Interviewer: The target is pullulanase-specific type II secretion system component B from Klebsiella pneumoniae: MDSDTLPPLRYSAHVYASLPEKRSIVLNGKAWTEGDSPLPNLVVEQIQQDVTIFSFNGTTFTLAALEDWPGGKIDEEPKEE

The starting antibody Fv, numbered sequentially along its heavy (H:) and light (L:) chains, is: VH: EVQLVESGGGLVQPKGSLKLSCAASGFSFDDYAMNWVRQAPGKGLEWVARIRTKAFKYATYYADSVKDRFTISRDDSQSMLYLQMNNLKTEDTAMYYCVRENLKIVGYLVTSVLDYWGQGTLVTVSA VL: DIQMTQSTSSLSASLGDRVTISCRASQDIKNNLNWYQQKPDGTVKVLIYYADQLYSGVPSRFSGSGSGTDYSLTISNLEQEDIATYFCQQTSSDIFTFGGGTKLEIK

Folding the sequences together gives this model.
């Protein structure tokens, strides 16, 4: 069981607003807001203007807006630029 | 400018109750987890309680020393943080600080920081 | 709970000195370790976050290092304004904890 590996995420939309409830992102074709869990153990912690902060299995990390996650372990440096 | 102003401290007898308030201004209060930290006279800092944002249904966490006696709460519409303290003990005597928790990005990782602290309000529990 | 230990409770040093303050965690905290300065008037400010990242506006003579369970704060070229108590703090879990503090005095 590879619980430390985060599957690929296709990050296709990013909506920031000053009101938290109006913030959203689209991952893998579905809209998510702060506090949502798009995958088991993956949580949208905060949607900021240019990044989204996530947590996965106790590790908190960022993706830049519209930057896909290619898959892999969070603790390792990303292989792509 | 970020400001956190605590109030409600005072002298109270053991087994008494007291409610502390913290008025926040200068930032979007509802975006931040909030904390209480205390310091007994001549002692170090002790984390007391934490409350998350509405997105996390205001989840709360407590130090073992205050669990079941203290209740942290917040009112986002008024930008207020509260600490209800019940069944007070002499070891609860301390300066109580209202503290903002922020998320800091480090490369692709993120960590929490207690980045703004109020001036504190003094609670004295004495027979 | 994660216990944080600062084995030195106080130290004295001279202006211009280099001092190092140690902090040990009871388990791996994966660099989720912050350093705070409390001035004699009670004012608390963050100095270092994530073990070695300098907070905005903090003089570069402050630095942090370490990993796993062992962390340290170094103050180079000690100045009068550095008279304070220094606390480490972990944020690896949902329950935060502080070390006991190290009081720095200038002799």
């Amino acid at each position: 069981m590879d619980s430390d590996t985060l599957p690929p995420l296709r990050y296709s939309a990013h909506v920031y607003a000053s009101l938290p409830e109006k913030r959203s992102i689209v991952l893998n074709g579905k809209a998510w807001t702060e506090g949502d869990s798009p995958l088991p153990n993956l949580v949208v912690e905060q949607i900021q203007q240019d990044v989204t902060i996530f947590s996965f299995n106790g590790t908190t990390f960022t993706l830049a807006a519209l930057e896909d996650w290619p898959g892999g372990k969070i603790d390792e440096e990303p292989k792509e630029e | 400018e970020v400001q956190l102003v605590e109030s409600g401290g005072g002298l109270v007898q053991p087994k008494g109750s007291l409610k502390l308030s913290c008025a926040a201004s200068g930032f979007s209060f509802d975006d931040y987890a909030m904390n209480w930290v205390r310091q007994a006279p001549g002692k170090g800092l002790e984390w007391v309680a934490r409350i998350r944002t509405k997105a996390f249904k205001y989840a709360t966490y407590y130090a073992d020393s205050v669990k079941d006696r203290f209740t942290i709460s917040r009112d986002d519409s008024q930008s207020m943080l509260y600490l209800q303290m019940n069944n007070l003990k002499t070891e609860d005597t301390a300066m109580y600080y209202c503290v903002r928790e922020n998320l800091k990005i480090v490369g692709y990782l993120v960590t929490s920081v207690l980045d703004y602290w109020g001036q504190g309000t003094l609670v004295t529990v004495s027979a | 709970d994660i216990q944080m230990t600062q084995s030195t409770s106080s130290l004295s040093a001279s202006l211009g000195d280099r001092v190092t303050i140690s902090c040990r965690a009871s388990q791996d905290i994966k660099n989720n370790l912050n350093w705070y300065q409390q001035k004699p008037d009670g004012t608390v400010k963050v100095l270092i976050y994530y073990a070695d990242q300098l907070y905005s506006g903090v003089p570069s003579r402050f630095s942090g290092s370490g990993s796993g369970t062992d962390y340290s704060l170094t103050i180079s070229n000690l100045e009068q304004e550095d008279i304070a108590t220094y606390f480490c703090q972990q944020t690896s879990s949902d329950i935060f904890t502080f070390g006991g503090g190290t009081k720095l005095e200038i002799k």

Designer: Every structure and outcome here is a computed prediction, not a laboratory measurement.

Interviewer: True or false: H:D30Y weakens binding.

Designer: False, predicted binding strengthens. In CDR-H1, H:Asp30 only grazes the target's Pro20. Tyrosine packs against that proline and hydrogen-bonds to the backbone of the target's Ser18, so its greater reach probably helps. This mutant becomes the baseline.

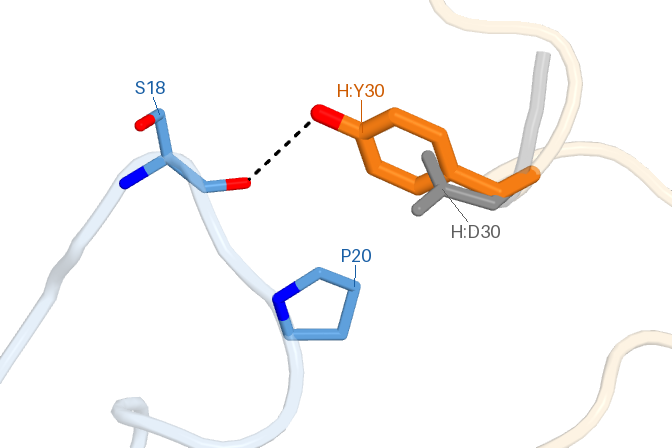
H:D30Y beside Ser18 and Pro20, with the old side chain gray, the new one orange and target residues blue. These views use one predicted model apiece and draw its polar contacts as dashes; a bond that most other predictions lack is treated as absent in the text.

Interviewer: Is the binder worse than the baseline after H:T53K?

Designer: No, it is predicted to bind about the same. H:Thr53, in CDR-H2, has no stable contact. Lysine forms a salt bridge with the target's Glu34 and a hydrogen bond to its Glu45 backbone, but nearby Arg23, also positive, may offset them. The baseline stays.

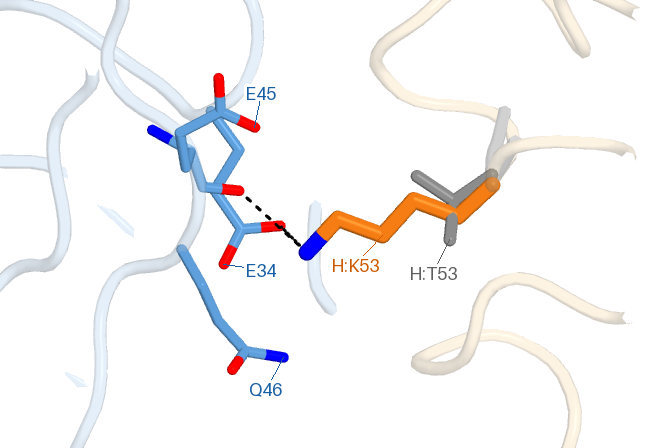
H:T53K with the target's Glu34, Glu45 and Gln46.

Interviewer: How should H:D31I rank?

Designer: Far below the baseline in predicted binding. H:Asp31, in CDR-H1, forms a salt bridge with the target's Arg23 and a backbone hydrogen bond to Gln46, despite sitting near negative Glu34. Isoleucine cannot pair with arginine, a plausible cause, but the mutant's placement is too uncertain to describe its contacts.

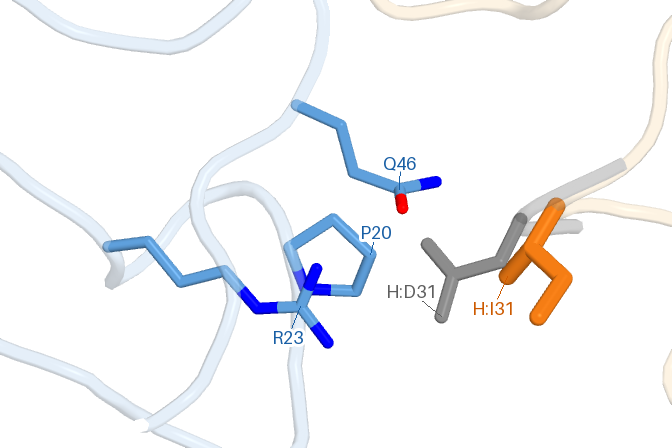
H:D31I with the target's Pro20, Arg23 and Gln46.

Interviewer: Is binding worse or better with H:T53K+H:Y108R?

Designer: Better, by prediction, and both changes join the baseline. The lysine makes the same contacts as before. In CDR-H3, H:Tyr108 packs against the target's Glu77 and Pro78 and hydrogen-bonds to the Ile74 and Glu76 backbones. Arginine trades those for a salt bridge with Glu67 and packing on Trp69, keeping the backbone pairing with Thr62. Since lysine alone makes little difference, arginine seems important, though it may need that partner.

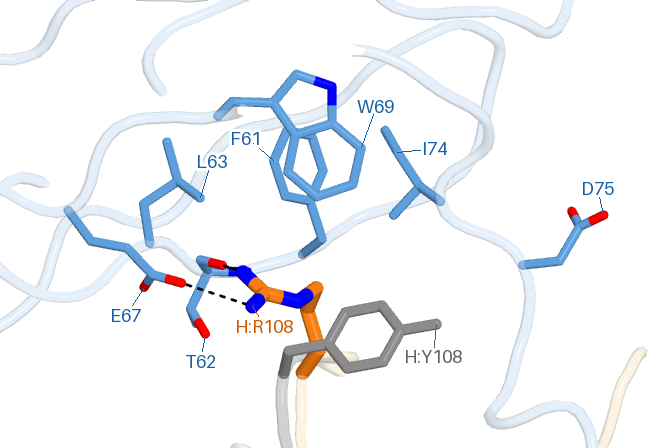
H:Y108R with target residues including Thr62, Glu67, Trp69 and Ile74.

Interviewer: Is L:N32H worth making?

Designer: Not for binding, where no real shift is expected. Neither asparagine nor histidine at this CDR-L1 position keeps any contact with the target, so the baseline holds.

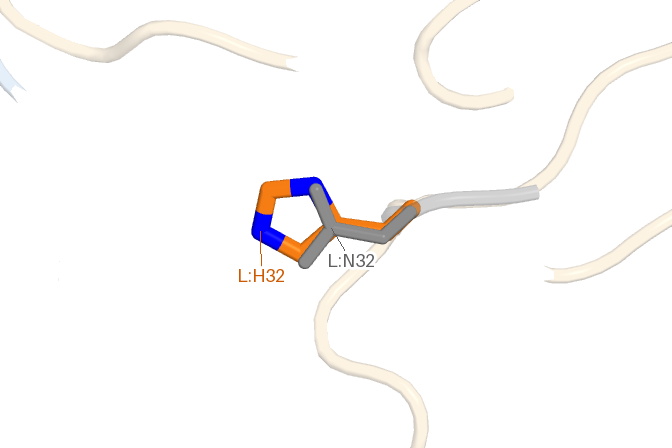
L:N32H, with no target residue near enough to draw.

Interviewer: True or false: H:F56G weakens binding.

Designer: True, and the predicted loss is large. H:Phe56, in CDR-H2, lies against the target's Gly35, Val43 and Glu45, and glycine has no side chain to cover them. H:Lys53 loses its Glu34 salt bridge while gaining a hydrogen bond to Gln46, and H:Asp31 loses its own bond to Gln46. The ring may therefore steady its neighbors too.

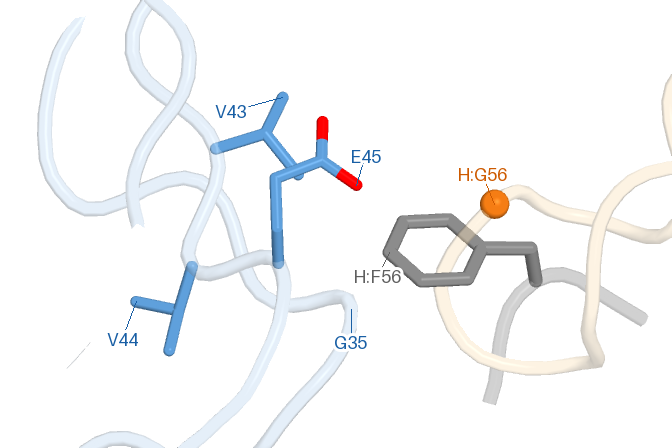
H:F56G with the target's Gly35, Val43, Val44 and Glu45.

Interviewer: Does H:L103Y make a worse binder than the baseline?

Designer: No, it is modelled to bind better. H:Leu103, in CDR-H3, packs on the target's Ile53. Tyrosine keeps that, adds packing on Gln46 and hydrogen-bonds to Glu45, although H:Ile105 comes off Thr62. The larger side chain appears to cover these strand residues more fully. This is the new baseline.

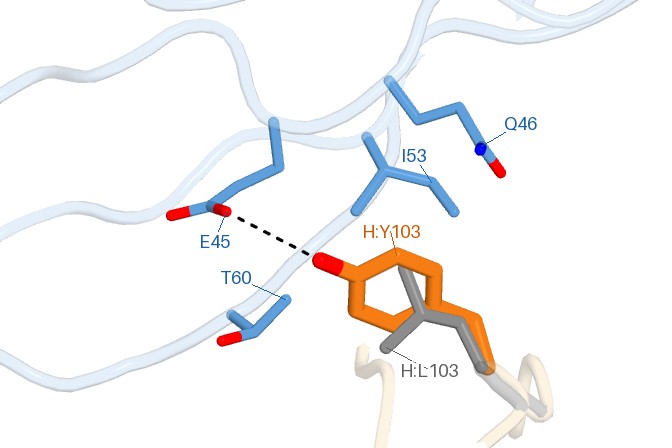
H:L103Y with the target's Glu45, Gln46, Ile53 and Thr60.

Interviewer: Where does H:V110N rank?

Designer: Far below the baseline, according to the prediction. H:Val110, in CDR-H3, packs on the target's Ile53, Thr60, Phe61 and Thr62, and pairs backbone to backbone with Thr60. Asparagine hydrogen-bonds to both threonines but packs only on Thr60, and H:Arg108 loses a bond to the Thr62 backbone. Polar bonds seem a poor substitute for nonpolar packing here.

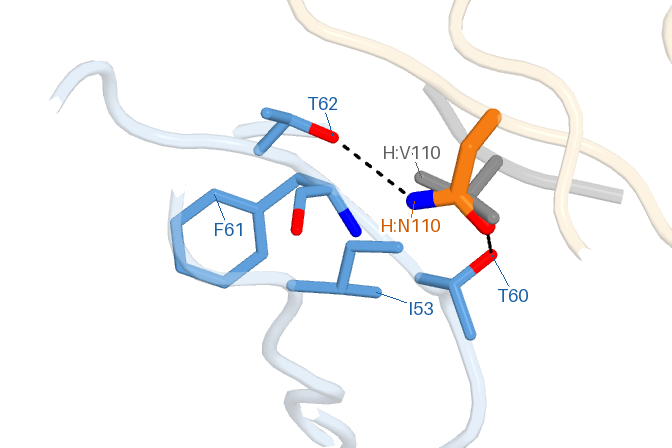
H:V110N with the target's Ile53, Thr60, Phe61 and Thr62.

Interviewer: Worse or better with H:F56L?

Designer: Neither; predicted binding is about the same, and the baseline stays. Leucine keeps the packing on the target's Glu45 but gives up Gly35 and Val43. A fairly large nonpolar side chain is apparently enough, even without a ring.

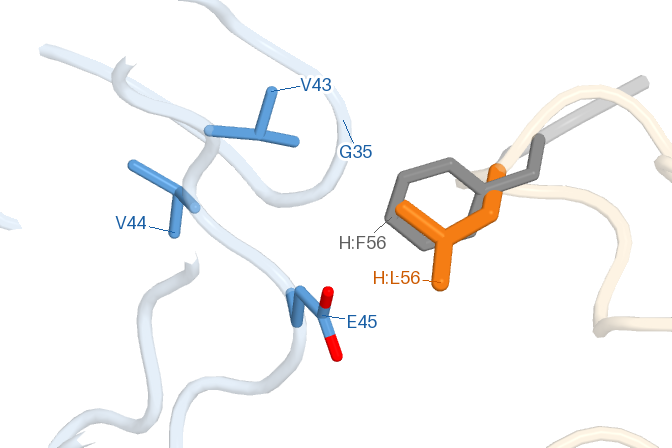
H:F56L with the target's Gly35, Val43 and Glu45.

Interviewer: Is H:Y103F worth it?

Designer: Not for binding, which is expected to hold about steady. Removing the hydroxyl costs the hydrogen bond to the target's Glu45, while the ring still packs on Gln46 and Ile53. That suggests the ring supplies most of tyrosine's advantage over leucine. The baseline keeps tyrosine.

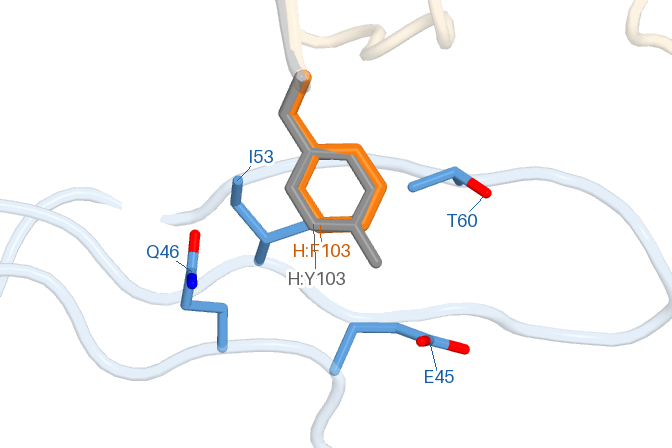
H:Y103F with the target's Glu45, Gln46 and Ile53.

Interviewer: True or false: H:F56K weakens binding.

Designer: True, it is predicted to be far weaker. Lysine packs on the target's Glu45, forms a salt bridge with it and hydrogen-bonds to Ser55, while H:Ala55 also meets Glu45. But the ring's contacts with Gly35 and Val43 go, H:Lys53 loses Glu34, and H:Tyr103 leaves Gln46. The new charge pair seemingly cannot repay that disruption.

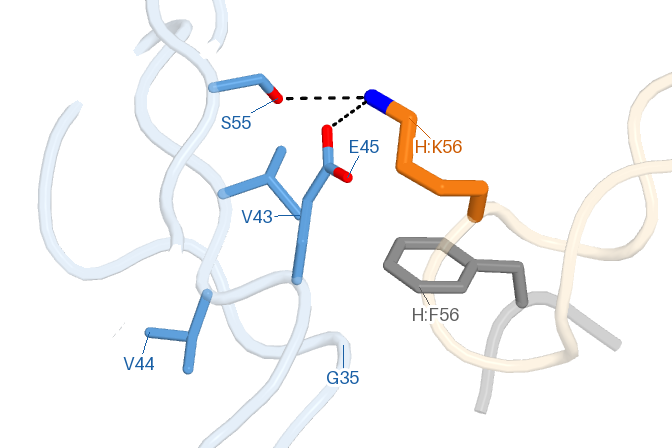
H:F56K with the target's Gly35, Val43, Glu45 and Ser55.

Interviewer: Is the binder worse after H:F56R?

Designer: Yes, predicted binding falls, though less than with lysine. Arginine likewise replaces the ring's broad contact with packing and a salt bridge at the target's Glu45, and H:Lys53 and H:Tyr103 suffer the same losses. Its flat end may imitate a ring somewhat, but the contacts don't explain the milder drop.

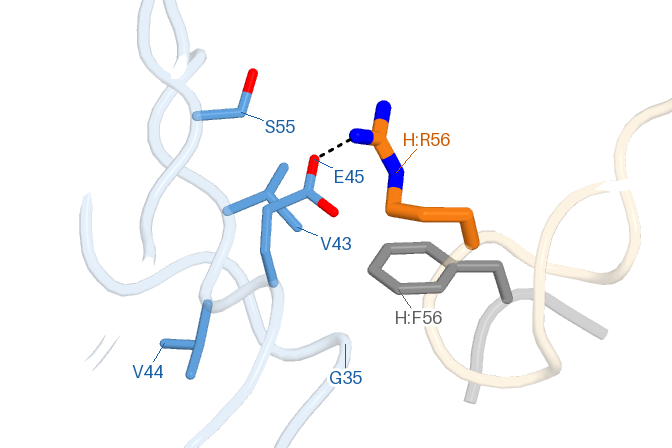
H:F56R with the target's Gly35, Val43, Glu45 and Ser55.

Interviewer: How does H:L109F rank?

Designer: Below the baseline in predicted binding. H:Leu109, in CDR-H3, brushes the target's Thr59, Thr60, Phe61 and Ile74. Phenylalanine packs on Thr59, Ile74 and Asp75, and H:Ile105 regains Thr62. However, H:Arg108 picks up Pro78 and loses both its Glu67 salt bridge and a bond to the Thr62 backbone. The extra bulk probably displaces a more valuable neighbor.

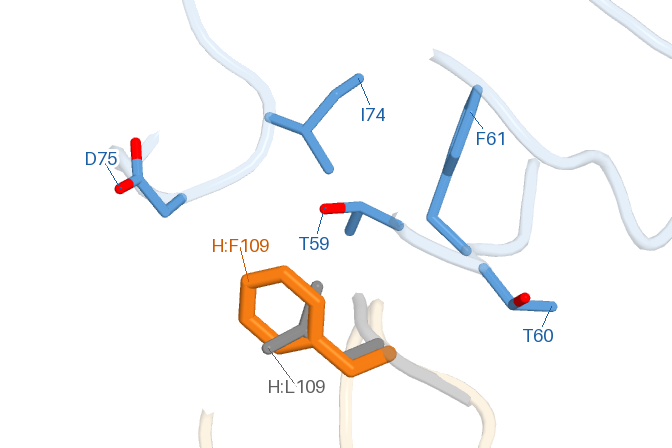
H:L109F with the target's Thr59, Phe61, Ile74 and Asp75.

Interviewer: Worse or better with H:Y30I+H:Y103F?

Designer: Neither; computed binding barely moves, so the baseline stands. Isoleucine still packs on the target's Pro20, and phenylalanine on Gln46 and Ile53, while the hydrogen bonds to Ser18 and Glu45 disappear. Packing looks more important than the hydroxyl at both positions.

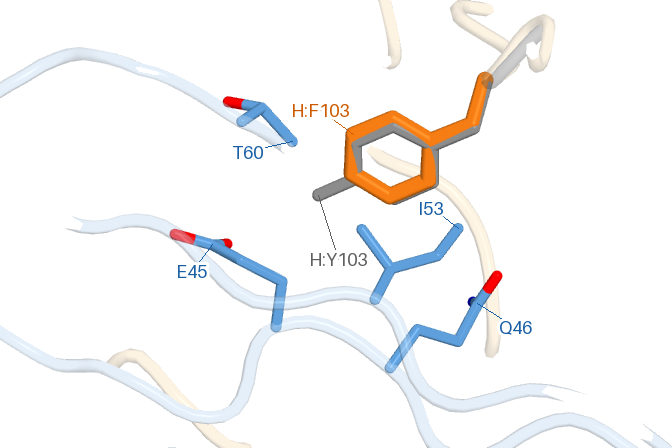
H:Y103F, one of the paired changes, with the target's Glu45, Gln46 and Ile53.

Interviewer: Is H:Y103N+H:G107D worth making?

Designer: Probably not; a steep fall in binding is predicted. Asparagine loses the bond to the target's Glu45 and hardly reaches Gln46 and Ile53. In the same loop, aspartate only skims Thr62, as glycine does. H:Ile105 gains Thr62, but H:Asp31 loses its Gln46 bond and H:Arg108 its packing on Phe61. The missing ring, lost glycine flexibility or added charge near an acidic target could each be responsible.

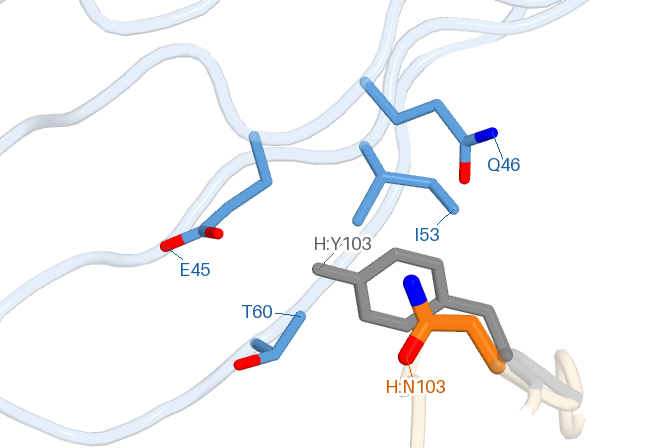
H:Y103N, one of the paired changes, with the target's Glu45, Gln46 and Ile53.

Interviewer: True or false: H:Y30I+H:F56H weakens binding.

Designer: True, predicted binding drops. Isoleucine again keeps the target's Pro20 and loses Ser18. Histidine packs on Glu45 and hydrogen-bonds to it and its backbone, but misses Gly35 and Val43. Since isoleucine is tolerated in the earlier pair, the polar histidine is the likelier cause, though this mutant doesn't isolate it.

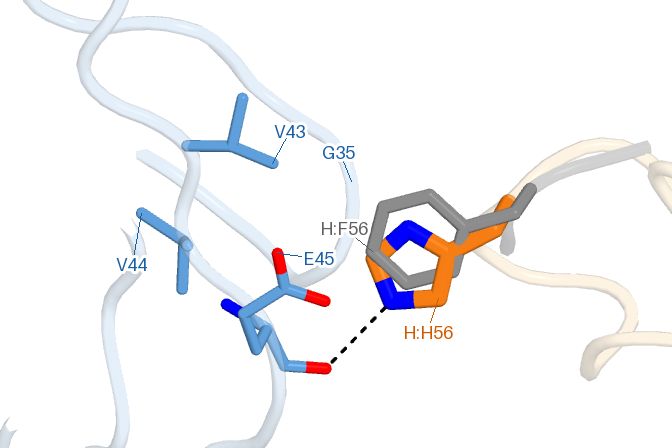
H:F56H, one of the paired changes, with the target's Gly35, Val43 and Glu45.

Interviewer: Is the binder worse after H:F56V?

Designer: Yes, far worse by prediction. Like leucine, valine packs only on the target's Glu45, but here the surroundings shift. H:Lys53 loses its bonds to Glu34 and Glu45, and H:Tyr103 leaves Gln46. H:Asp31 and H:Lys53 gain hydrogen bonds to Gln46, and H:Ala55 meets Glu45, apparently without compensating. Valine may be too short to support the usual arrangement.

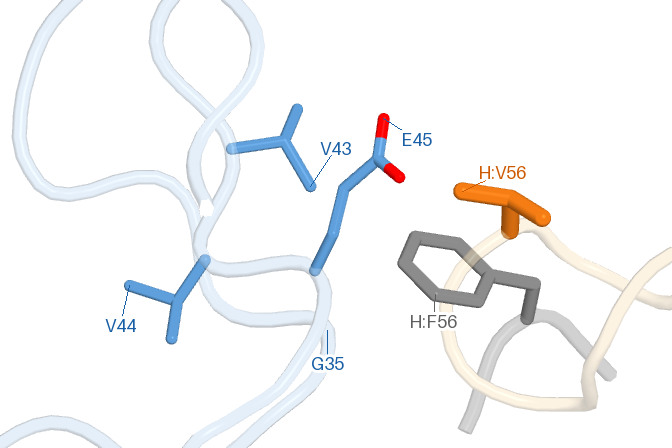
H:F56V with the target's Gly35, Val43 and Glu45.

Interviewer: Which design comes out best overall?

Designer: The one carrying H:D30Y+H:T53K+H:L103Y+H:Y108R. It is predicted to bind far better than the start, with a confidently modelled interface. Its sequence is: VH: EVQLVESGGGLVQPKGSLKLSCAASGFSFYDYAMNWVRQAPGKGLEWVARIRKKAFKYATYYADSVKDRFTISRDDSQSMLYLQMNNLKTEDTAMYYCVRENYKIVGRLVTSVLDYWGQGTLVTVSA VL: DIQMTQSTSSLSASLGDRVTISCRASQDIKNNLNWYQQKPDGTVKVLIYYADQLYSGVPSRFSGSGSGTDYSLTISNLEQEDIATYFCQQTSSDIFTFGGGTKLEIK

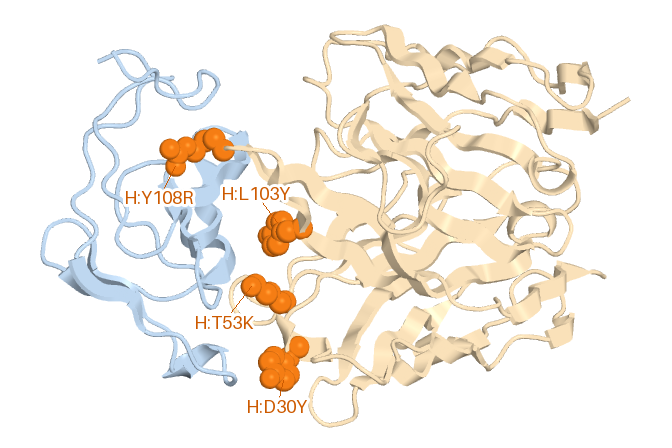
The final complex, with the target pale blue, the binder pale orange and side chains that differ from the start as orange spheres.

Interviewer: So what does this target want from a binder?

Designer: The predictions favor heavy-chain loops that pack against its strands, with charge pairs around them. For packing, they favor a large nonpolar residue at H:56, phenylalanine or leucine, against Glu45; an aromatic ring at H:103 over Gln46 and Ile53; and tyrosine or isoleucine at H:30 on Pro20. They also favor nonpolar H:Val110 over Ile53 and Phe61, with its backbone and that of H:Arg108 paired to the target's Thr60 and Thr62.

For charge, they favor H:Asp31 facing Arg23 and H:Arg108 reaching Glu67, the latter alongside H:Lys53 at Glu34. H:Arg52 also pairs with Glu45, though no mutant probes it.

They argue against small or positively charged residues at H:56, and probably polar ones too, as well as asparagine at H:110, extra bulk at H:109 and losing the acid at H:31. A new hydrogen bond or salt bridge seldom makes up for lost packing or a disturbed neighbor.